Scientist: The starting design is a 64-residue minibinder against a PH domain-containing protein from Aphanomyces. How does it sit?

Target: MNVVHGIDITPLEGWMTKYKSKGKFFGTSNKRWFKVNVATDDNASHIQRLTLSYFKSKKATEVRGWIYLEDVTEISNKADVIEIVSPTRTLRLKGETVAEHRMWLESLRQLCFPQQPSPPRESAKQST

Starting design: QFYLSYNRYPYRALRRILRYLRYYREGGGKAAAAGADDDDDESSEASYRRAVRMARRLLRQLQQ

Structure prediction before any mutation:
Amino acid sequence: MNVVHGIDITPLEGWMTKYKSKGKFFGTSNKRWFKVNVATDDNASHIQRLTLSYFKSKKATEVRGWIYLEDVTEISNKADVIEIVSPTRTLRLKGETVAEHRMWLESLRQLCFPQQPSPPRESAKQST
Amino acid sequence: QFYLSYNRYPYRALRRILRYLRYYREGGGKAAAAGADDDDDESSEASYRRAVRMARRLLRQLQQ
């Protein structure tokens, strides 16, 4: 079962546009395949970490980068861009559709800052 | 921005930053350099300095 804080994380994967973090004059943005998963860190005595990883493509075997969601300190949605702040990285992301954008925003907020007990077992907001 | 997108959980955010700063000192910041990220990401040293600034700002907010 891949349920964390009442959210099934299995469908939390997909394309998003990732923007550069500097200034108004962004040179480029890149599409990355994002995926949420739980990884066991053997070097940290069996600590499991909820991780947001991104790849150049769906088929890529090498991760391009990641953040641990437990390190996230702030999530905002400004000017239709999700901003995820952590000490290691700040990600600025836009979903492909309004519905996907909202799904990512709500799911990431619940995973990083759960506000209430998990919802009932089979009913979760992250469903499309 | 002080009263717009401020973290609703500043105490929790501060604890996470302080824990990360402790791990950074012990591990040399290696996790921050993982993967070939795009060229507009900050270096691990710049990330450390920003984390210190974030912690100071949260401390001031909590002392209000």
């Amino acid at each position: 079962m891949n349920v964390v804080h009442g959210i099934d994380i299995t469908p939390l994967e997909g394309w998003m546009t990732k923007y550069k973090s500097k200034g108004k004059f962004f040179g480029t943005s890149n599409k990355r395949w994002f995926k949420v998963n739980v990884a066991t860190d053997d070097n940290a005595s069996h600590i499991q970490r909820l991780t947001l990883s991104y790849f150049k493509s769906k088929k890529a075997t090498e991760v391009r980068g990641w953040i641990y969601l437990e390190d996230v300190t702030e999530i905002s949605n400004k000017a239709d861009v999700i901003e995820i702040v952590s000490p290691t990285r700040t990600l600025r992301l836009k979903g492909e559709t309004v519905a996907e954008h909202r799904m990512w925003l709500e799911s990431l907020r619940q995973l990083c800052f759960p506000q209430q007990p998990s919802p009932p077992r089979e009913s979760a907001k992250q469903s499309t | 921005q002080f009263y717009l997108s401020y973290n609703r959980y500043p105490y929790r955010a501060l604890r996470r930053i302080l824990r990360y700063l402790r791990y950074y000192r012990e591990g040399g910041g290696k996790a921050a350099a993982a993967g070939a990220d795009d060229d507009d990401d900050e270096s691990s040293e710049a990330s450390y300095r920003r984390a210190v600034r974030m912690a100071r700002r949260l401390l001031r907010q909590l002392q209000q």

Colleague: All structures and outcomes here are computed, with no experiments behind them. On the binder's first helix, A13 and I17 rest against target T73, R16 hydrogen-bonds to the backbone of target E70, V72 and C112, and Y20 covers target P87 and T88. On the second helix, R50 hydrogen-bonds to target T90 and M54 touches target T73. Between the helices, an acidic loop reaches target K18 and R89.

Scientist: Can the binder mutations N7L, A32Q and G35Y be regarded as beneficial?

Colleague: No, they are predicted to be highly detrimental, leaving no reliable pose. All lie in loops. Leucine lacks the polar side chain of N7, which hydrogen-bonds to the target T73 backbone. Tyrosine may crowd target R64 and W66, which G35 only grazes, while A32 has no stable contact. The individual effects are unresolved.

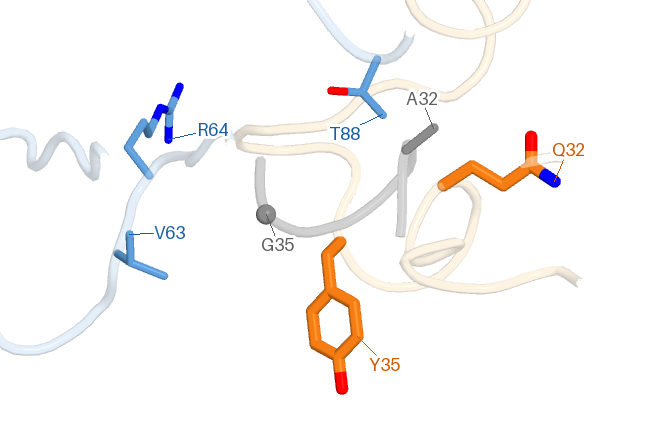
G35Y and A32Q overlaid near target V63, R64 and T88, with old side chains gray, new ones orange and target residues blue. In every panel, a dashed line is a polar contact in that particular model; the text follows the consensus of the predictions, so the two can differ.

Scientist: If the parent sequence, our best so far, acquires R16Y, Y23D and D40V, which way does binding move?

Colleague: Sharply downward in the prediction, with no dependable placement. Y23 has no lasting contact and loop residue D40 only brushes target S21, so R16Y is the natural suspect, though it is not isolated. A rigid ring probably cannot reproduce arginine's hydrogen bonds to the target backbone.

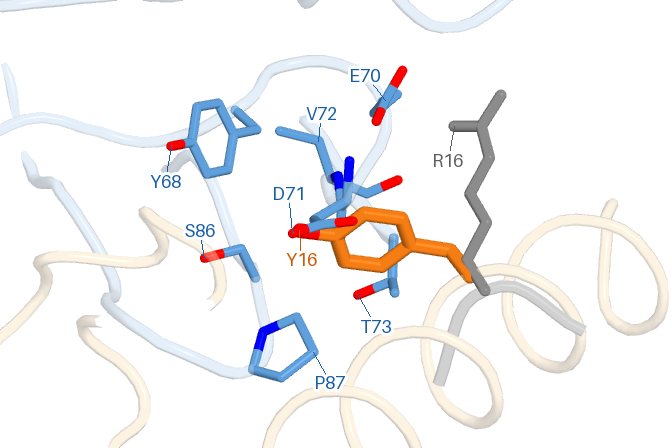
R16Y overlaid near target E70, D71, V72 and T73.

Scientist: Does A34V alone make this a better binder?

Colleague: No, a far worse one by prediction, without a convincing pose. In the loop, A34 lies against target W66 while its backbone hydrogen-bonds to target R89. Branched valine may be too bulky for that close approach.

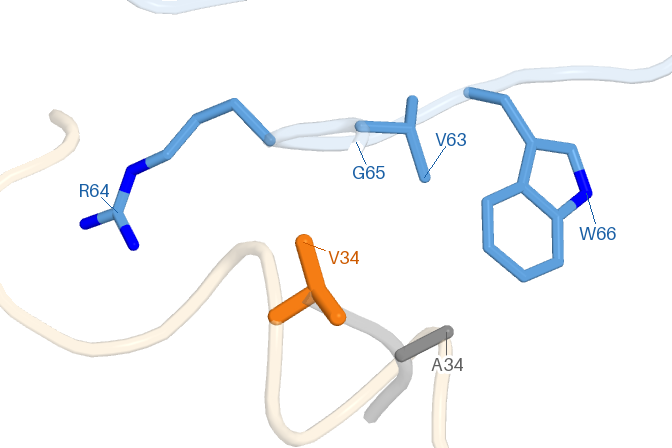
A34V beside target R64, G65 and W66.

Scientist: Consider N7R, A13I and D40K. Do they raise, lower or preserve binding?

Colleague: They greatly lower predicted binding, and the pose becomes uncertain. N7 and A13 both meet target T73, where larger side chains may not fit. D40K, near target S21, puts positive charge in a loop facing basic target residues. Any of these could contribute.

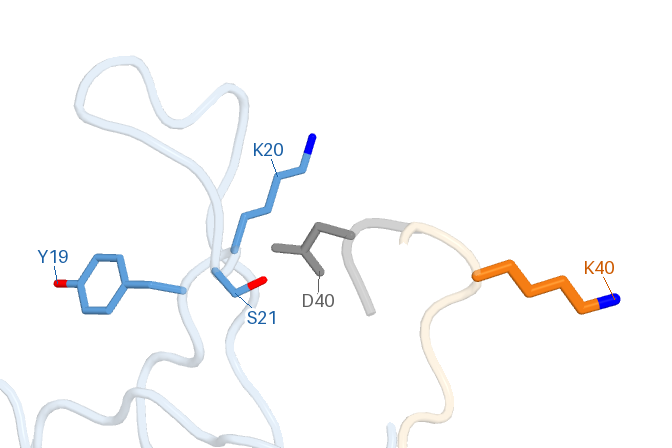
D40K overlaid near target Y19, K20 and S21.

Scientist: What is the impact of R50H on binding strength?

Colleague: Computed strength decreases steeply, and no clear binding mode remains. Histidine is shorter than arginine and mostly neutral, so it probably cannot maintain the hydrogen bond from the second helix to target T90.

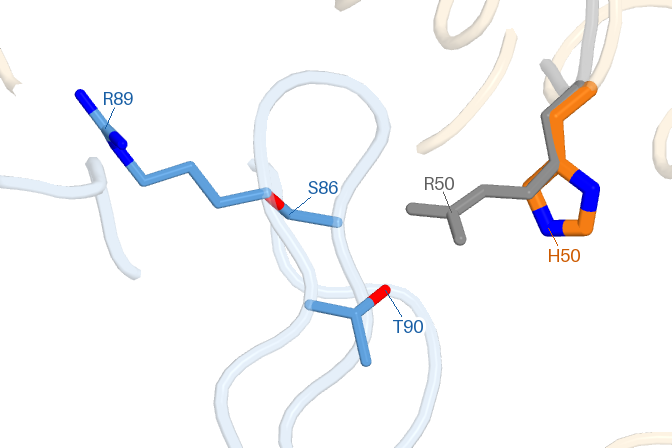
R50H overlaid near target S86, R89 and T90.

Scientist: Can D37E be regarded as beneficial?

Colleague: No, it is modelled as highly detrimental, with no trustworthy pose. Loop residue D37 forms salt bridges with target K18 and R89 and hydrogen-bonds to target Y54. Glutamate keeps the charge, so its extra methylene presumably misplaces the carboxylate within that network.

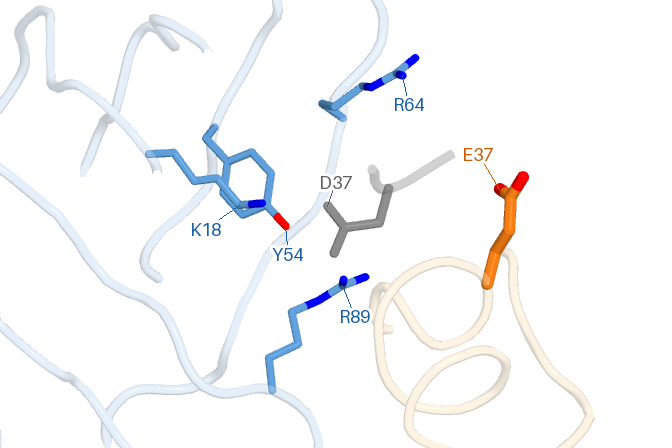
D37E overlaid among target K18, Y54, R64 and R89.

Scientist: Where would binding move with N7T, Y9N and D38E?

Colleague: Downward in the prediction, less severely than in earlier rounds, though the placement is again unreliable. Among these loop residues, N7 bonds to the target T73 backbone, Y9 leans on target F113, and D38 skims target N30. Losing the aromatic contact or altering the hydrogen bond could each matter.

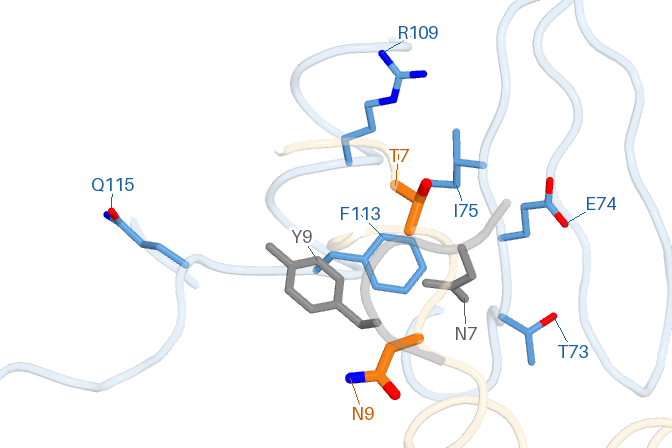
N7T and Y9N near target T73, F113 and Q115.

Scientist: Do A34G and A36D make a better binder?

Colleague: No, it is predicted to be about the same, so the parent sequence stays. G34 keeps the backbone bond to target R89 but loses the packing against target W66. Position 36 trades its backbone bond to target R64 for a salt bridge with target K18 and a hydrogen bond to target Y54. Binder D37 loses its own bridge to that lysine, suggesting that one aspartate merely replaces another.

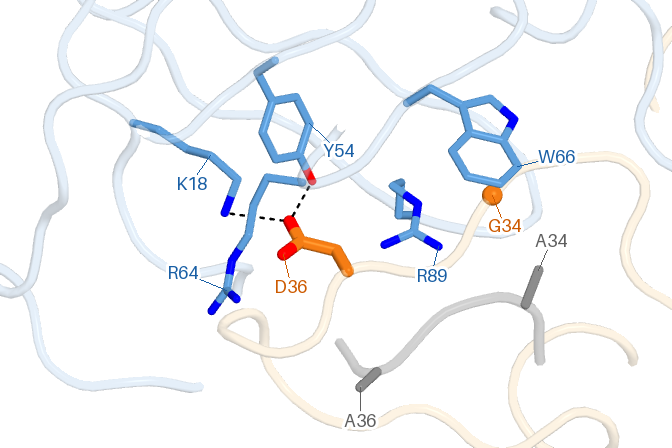
A36D and A34G among target K18, Y54, W66 and R89.

Scientist: Consider A34G with D41A. Does that raise, lower or preserve binding?

Colleague: It raises predicted binding, and both mutations enter the parent sequence. G34 retains its bond to target R89 and now pairs backbone to backbone with target W66. Loop position 41, previously without a stable partner, grazes target R89, and binder R50 gains contact with target P87. Glycine's flexibility may help the loop settle, but neither mutation is tested alone.

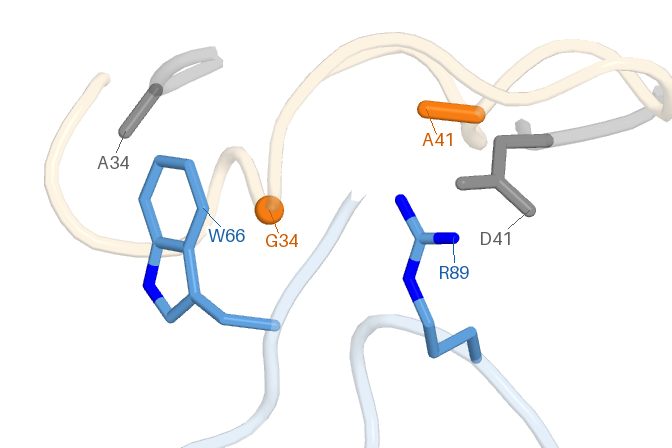
A34G and D41A with target W66 and R89.

Scientist: How does A13G affect binding strength?

Colleague: Modelled strength decreases drastically, and the pose is no longer credible. Glycine removes the methyl group resting on target T73 and tends to destabilize helices. Either effect could explain the loss.

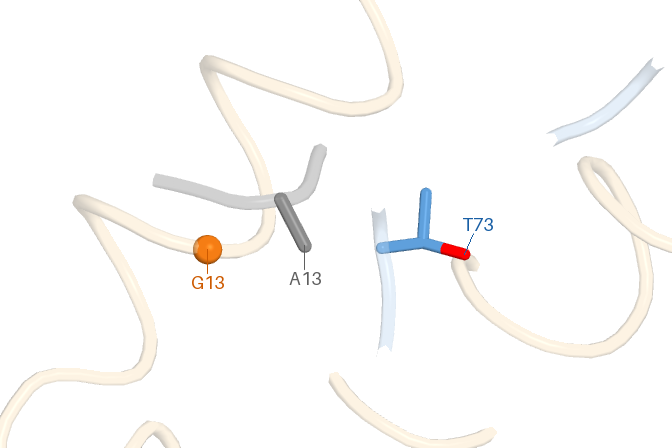
A13G beside target T73.

Scientist: Is E42L beneficial for engaging the target?

Colleague: Yes, it is predicted to be, and it is carried forward. Where E42 hardly reaches target T88, L42 nestles against it and adds a hydrogen bond between the backbones. Leucine plausibly suits the threonine's methyl group and steadies the loop. Nearby, binder D39 gains a salt bridge with target R89, and D40 settles against target S21.

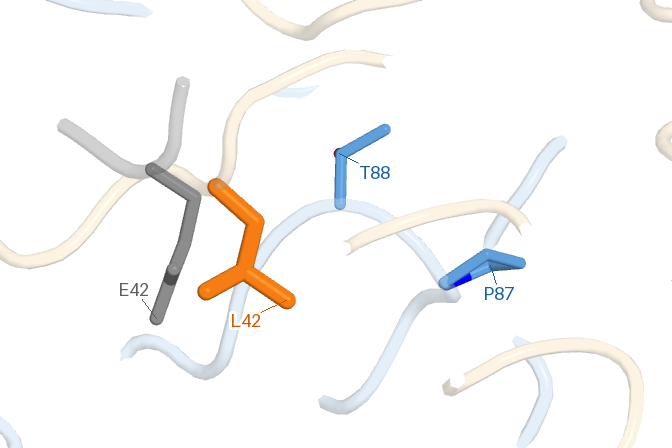
E42L beside target P87 and T88.

Scientist: If the parent sequence acquires R8W, Y11L and M54I, where does binding go?

Colleague: Far downward in the prediction, and the pose shifts. W8 removes a like charge near target R109, but neither it nor L11 makes a lasting contact. Flexible M54 spans target T73, S86 and P87, whereas branched I54 reaches only the threonine. Despite some new first-helix contacts, binder N7 and R50 lose bonds to the target backbone and D39 loses its bridge to target R89. M54I is a plausible but unproven cause.

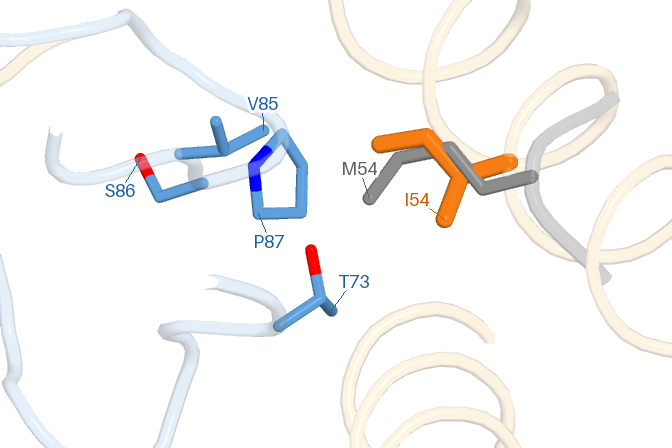
M54I near target T73, S86 and P87.

Scientist: Do Y11W, D39E and S47Q make this a better binder?

Colleague: No, a much worse one, as modelled. Position 11 still lacks a partner, and position 47 on the second helix still touches target T88. D39 engages target K18, R89 and Y54, but E39 merely brushes target K22. Binder D40 picks up target K18, yet D37 and L42 lose hydrogen bonds and A51 leaves target P87. As with D37E, a longer acid may disturb the loop, although here it is not isolated.

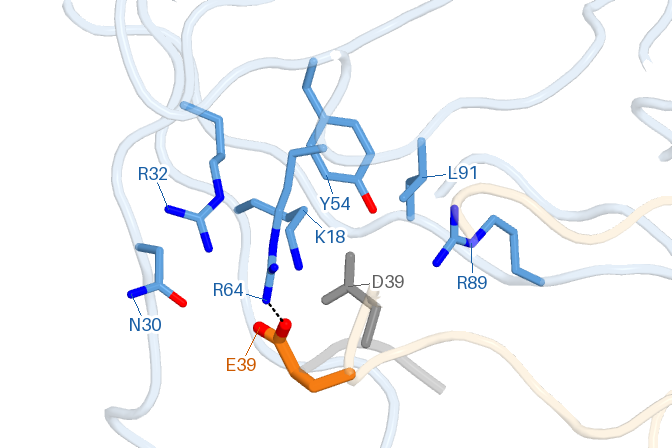
D39E among target K18, Y54, R64 and R89.

Scientist: Consider R12P and G35A. What happens to binding?

Colleague: Predicted binding is roughly preserved, and neither is kept. On the first helix, proline touches target F113 as arginine does. Position 35 shifts its glancing contact from target R64, G65 and W66 to target R89. Binder D39 loses its salt bridges, and the contacts do not explain why that costs so little.

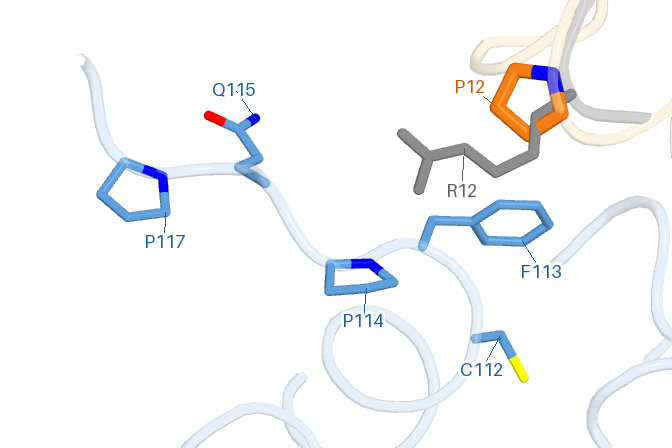
R12P near target C112, F113 and P114.

Scientist: What is the impact of R16K, Y23R and K30R?

Colleague: Computed binding strength increases, and all three join the parent sequence. In this round R16 bonds to the backbone of target V72 and C112; K16 adds target L69 and E70, suggesting that its compact ammonium group suits a cluster of carbonyls. Y23 only skims target R49, whereas R23 forms salt bridges with target E70 and D71 despite lying against that like-charged arginine. Loop position 30 loses a faint contact with target N43, and binder R19 relinquishes target E70 and D71. The credit belongs to the set.

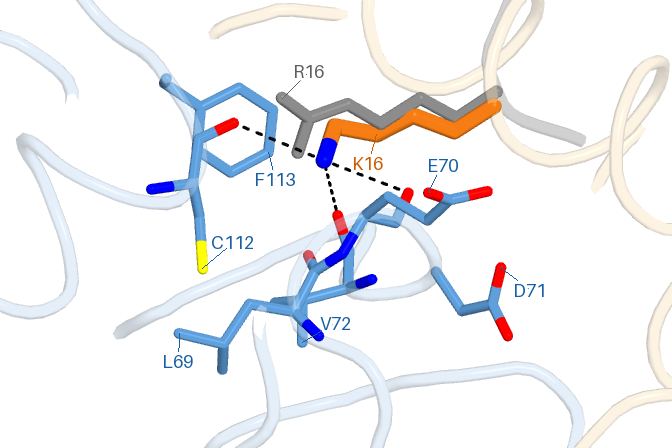
R16K among target L69, E70, V72 and C112.

Scientist: Can R50K be regarded as beneficial?

Colleague: No, it is predicted to be inconsequential, so R50 stays. Lysine keeps the hydrogen bonds to target T90 and the S86 backbone, and the contact with target P87, though binder Y9 and D40 lose hydrogen bonds elsewhere. Set against histidine, this suggests that a long, positive donor is what counts.

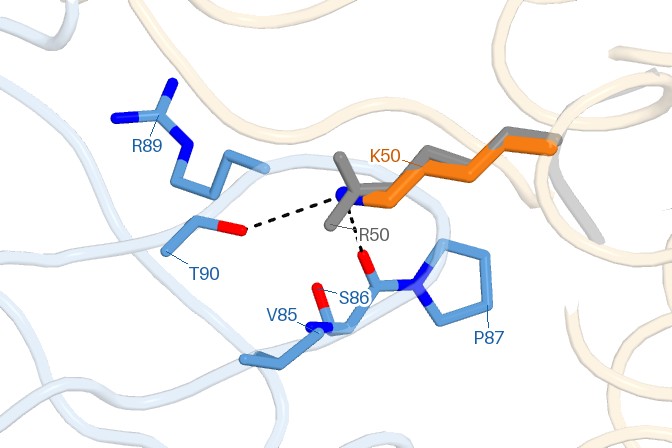
R50K beside target S86, P87 and T90.

Scientist: Which direction would binding move with D39P?

Colleague: Probably nowhere; the prediction stays flat and the parent sequence is unchanged. D39's bridge to target K18 and backbone bond to target K22 give way to light contacts with target K20 and R64. New contacts from binder R30 to target N43 and binder D40 to target S21 may compensate. The charge at position 39 appears dispensable here.

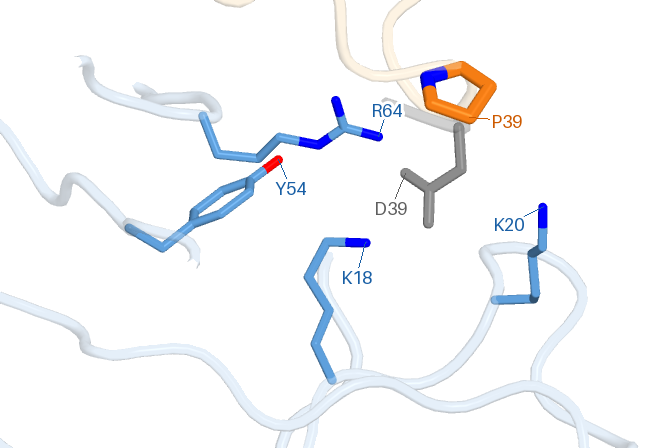
D39P near target K18, K20 and R64.

Scientist: Which design is best overall, and what does this target want?

Colleague: The best carries R16K, Y23R, K30R, A34G, D41A and E42L. Its predicted interface is confident and far better than the starting one.

Final design: QFYLSYNRYPYRALRKILRYLRRYREGGGRAAAGGADDDDALSSEASYRRAVRMARRLLRQLQQ

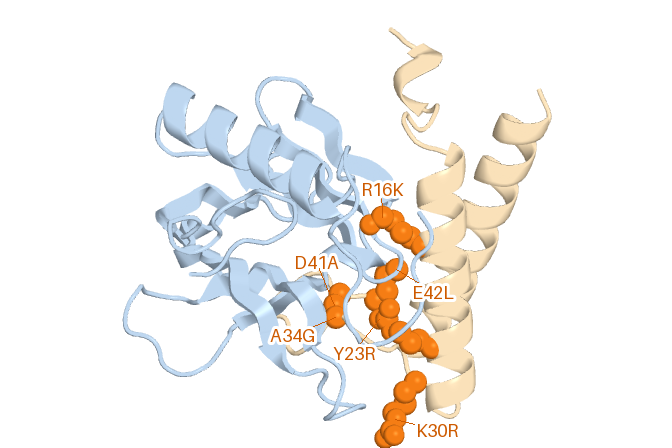
The whole final complex, with the target pale blue, the binder pale orange and side chains that differ from the start as orange spheres.

Colleague: On the helices, the predictions favor small A13, alongside I17 and M54, against target T73, and Y20 over target P87 and T88. They favor K16 at the backbone around target V72 together with R23 beside target E70 and D71, and arginine or lysine at binder position 50 to reach target T90.

In the loop, they favor glycine or alanine at 34, leucine at 42 against target T88, and aspartates facing the basic patch, where binder D38 ends up bridging target K18, R32 and R64.

The clearest things to avoid are glycine at 13, valine at 34, glutamate at 37 and histidine at 50, each strongly disfavored alone. Replacing N7, or introducing R16Y, D39E or M54I, is suspect only from combined mutations. In these predictions, keeping a side chain's charge is no guarantee when its reach changes.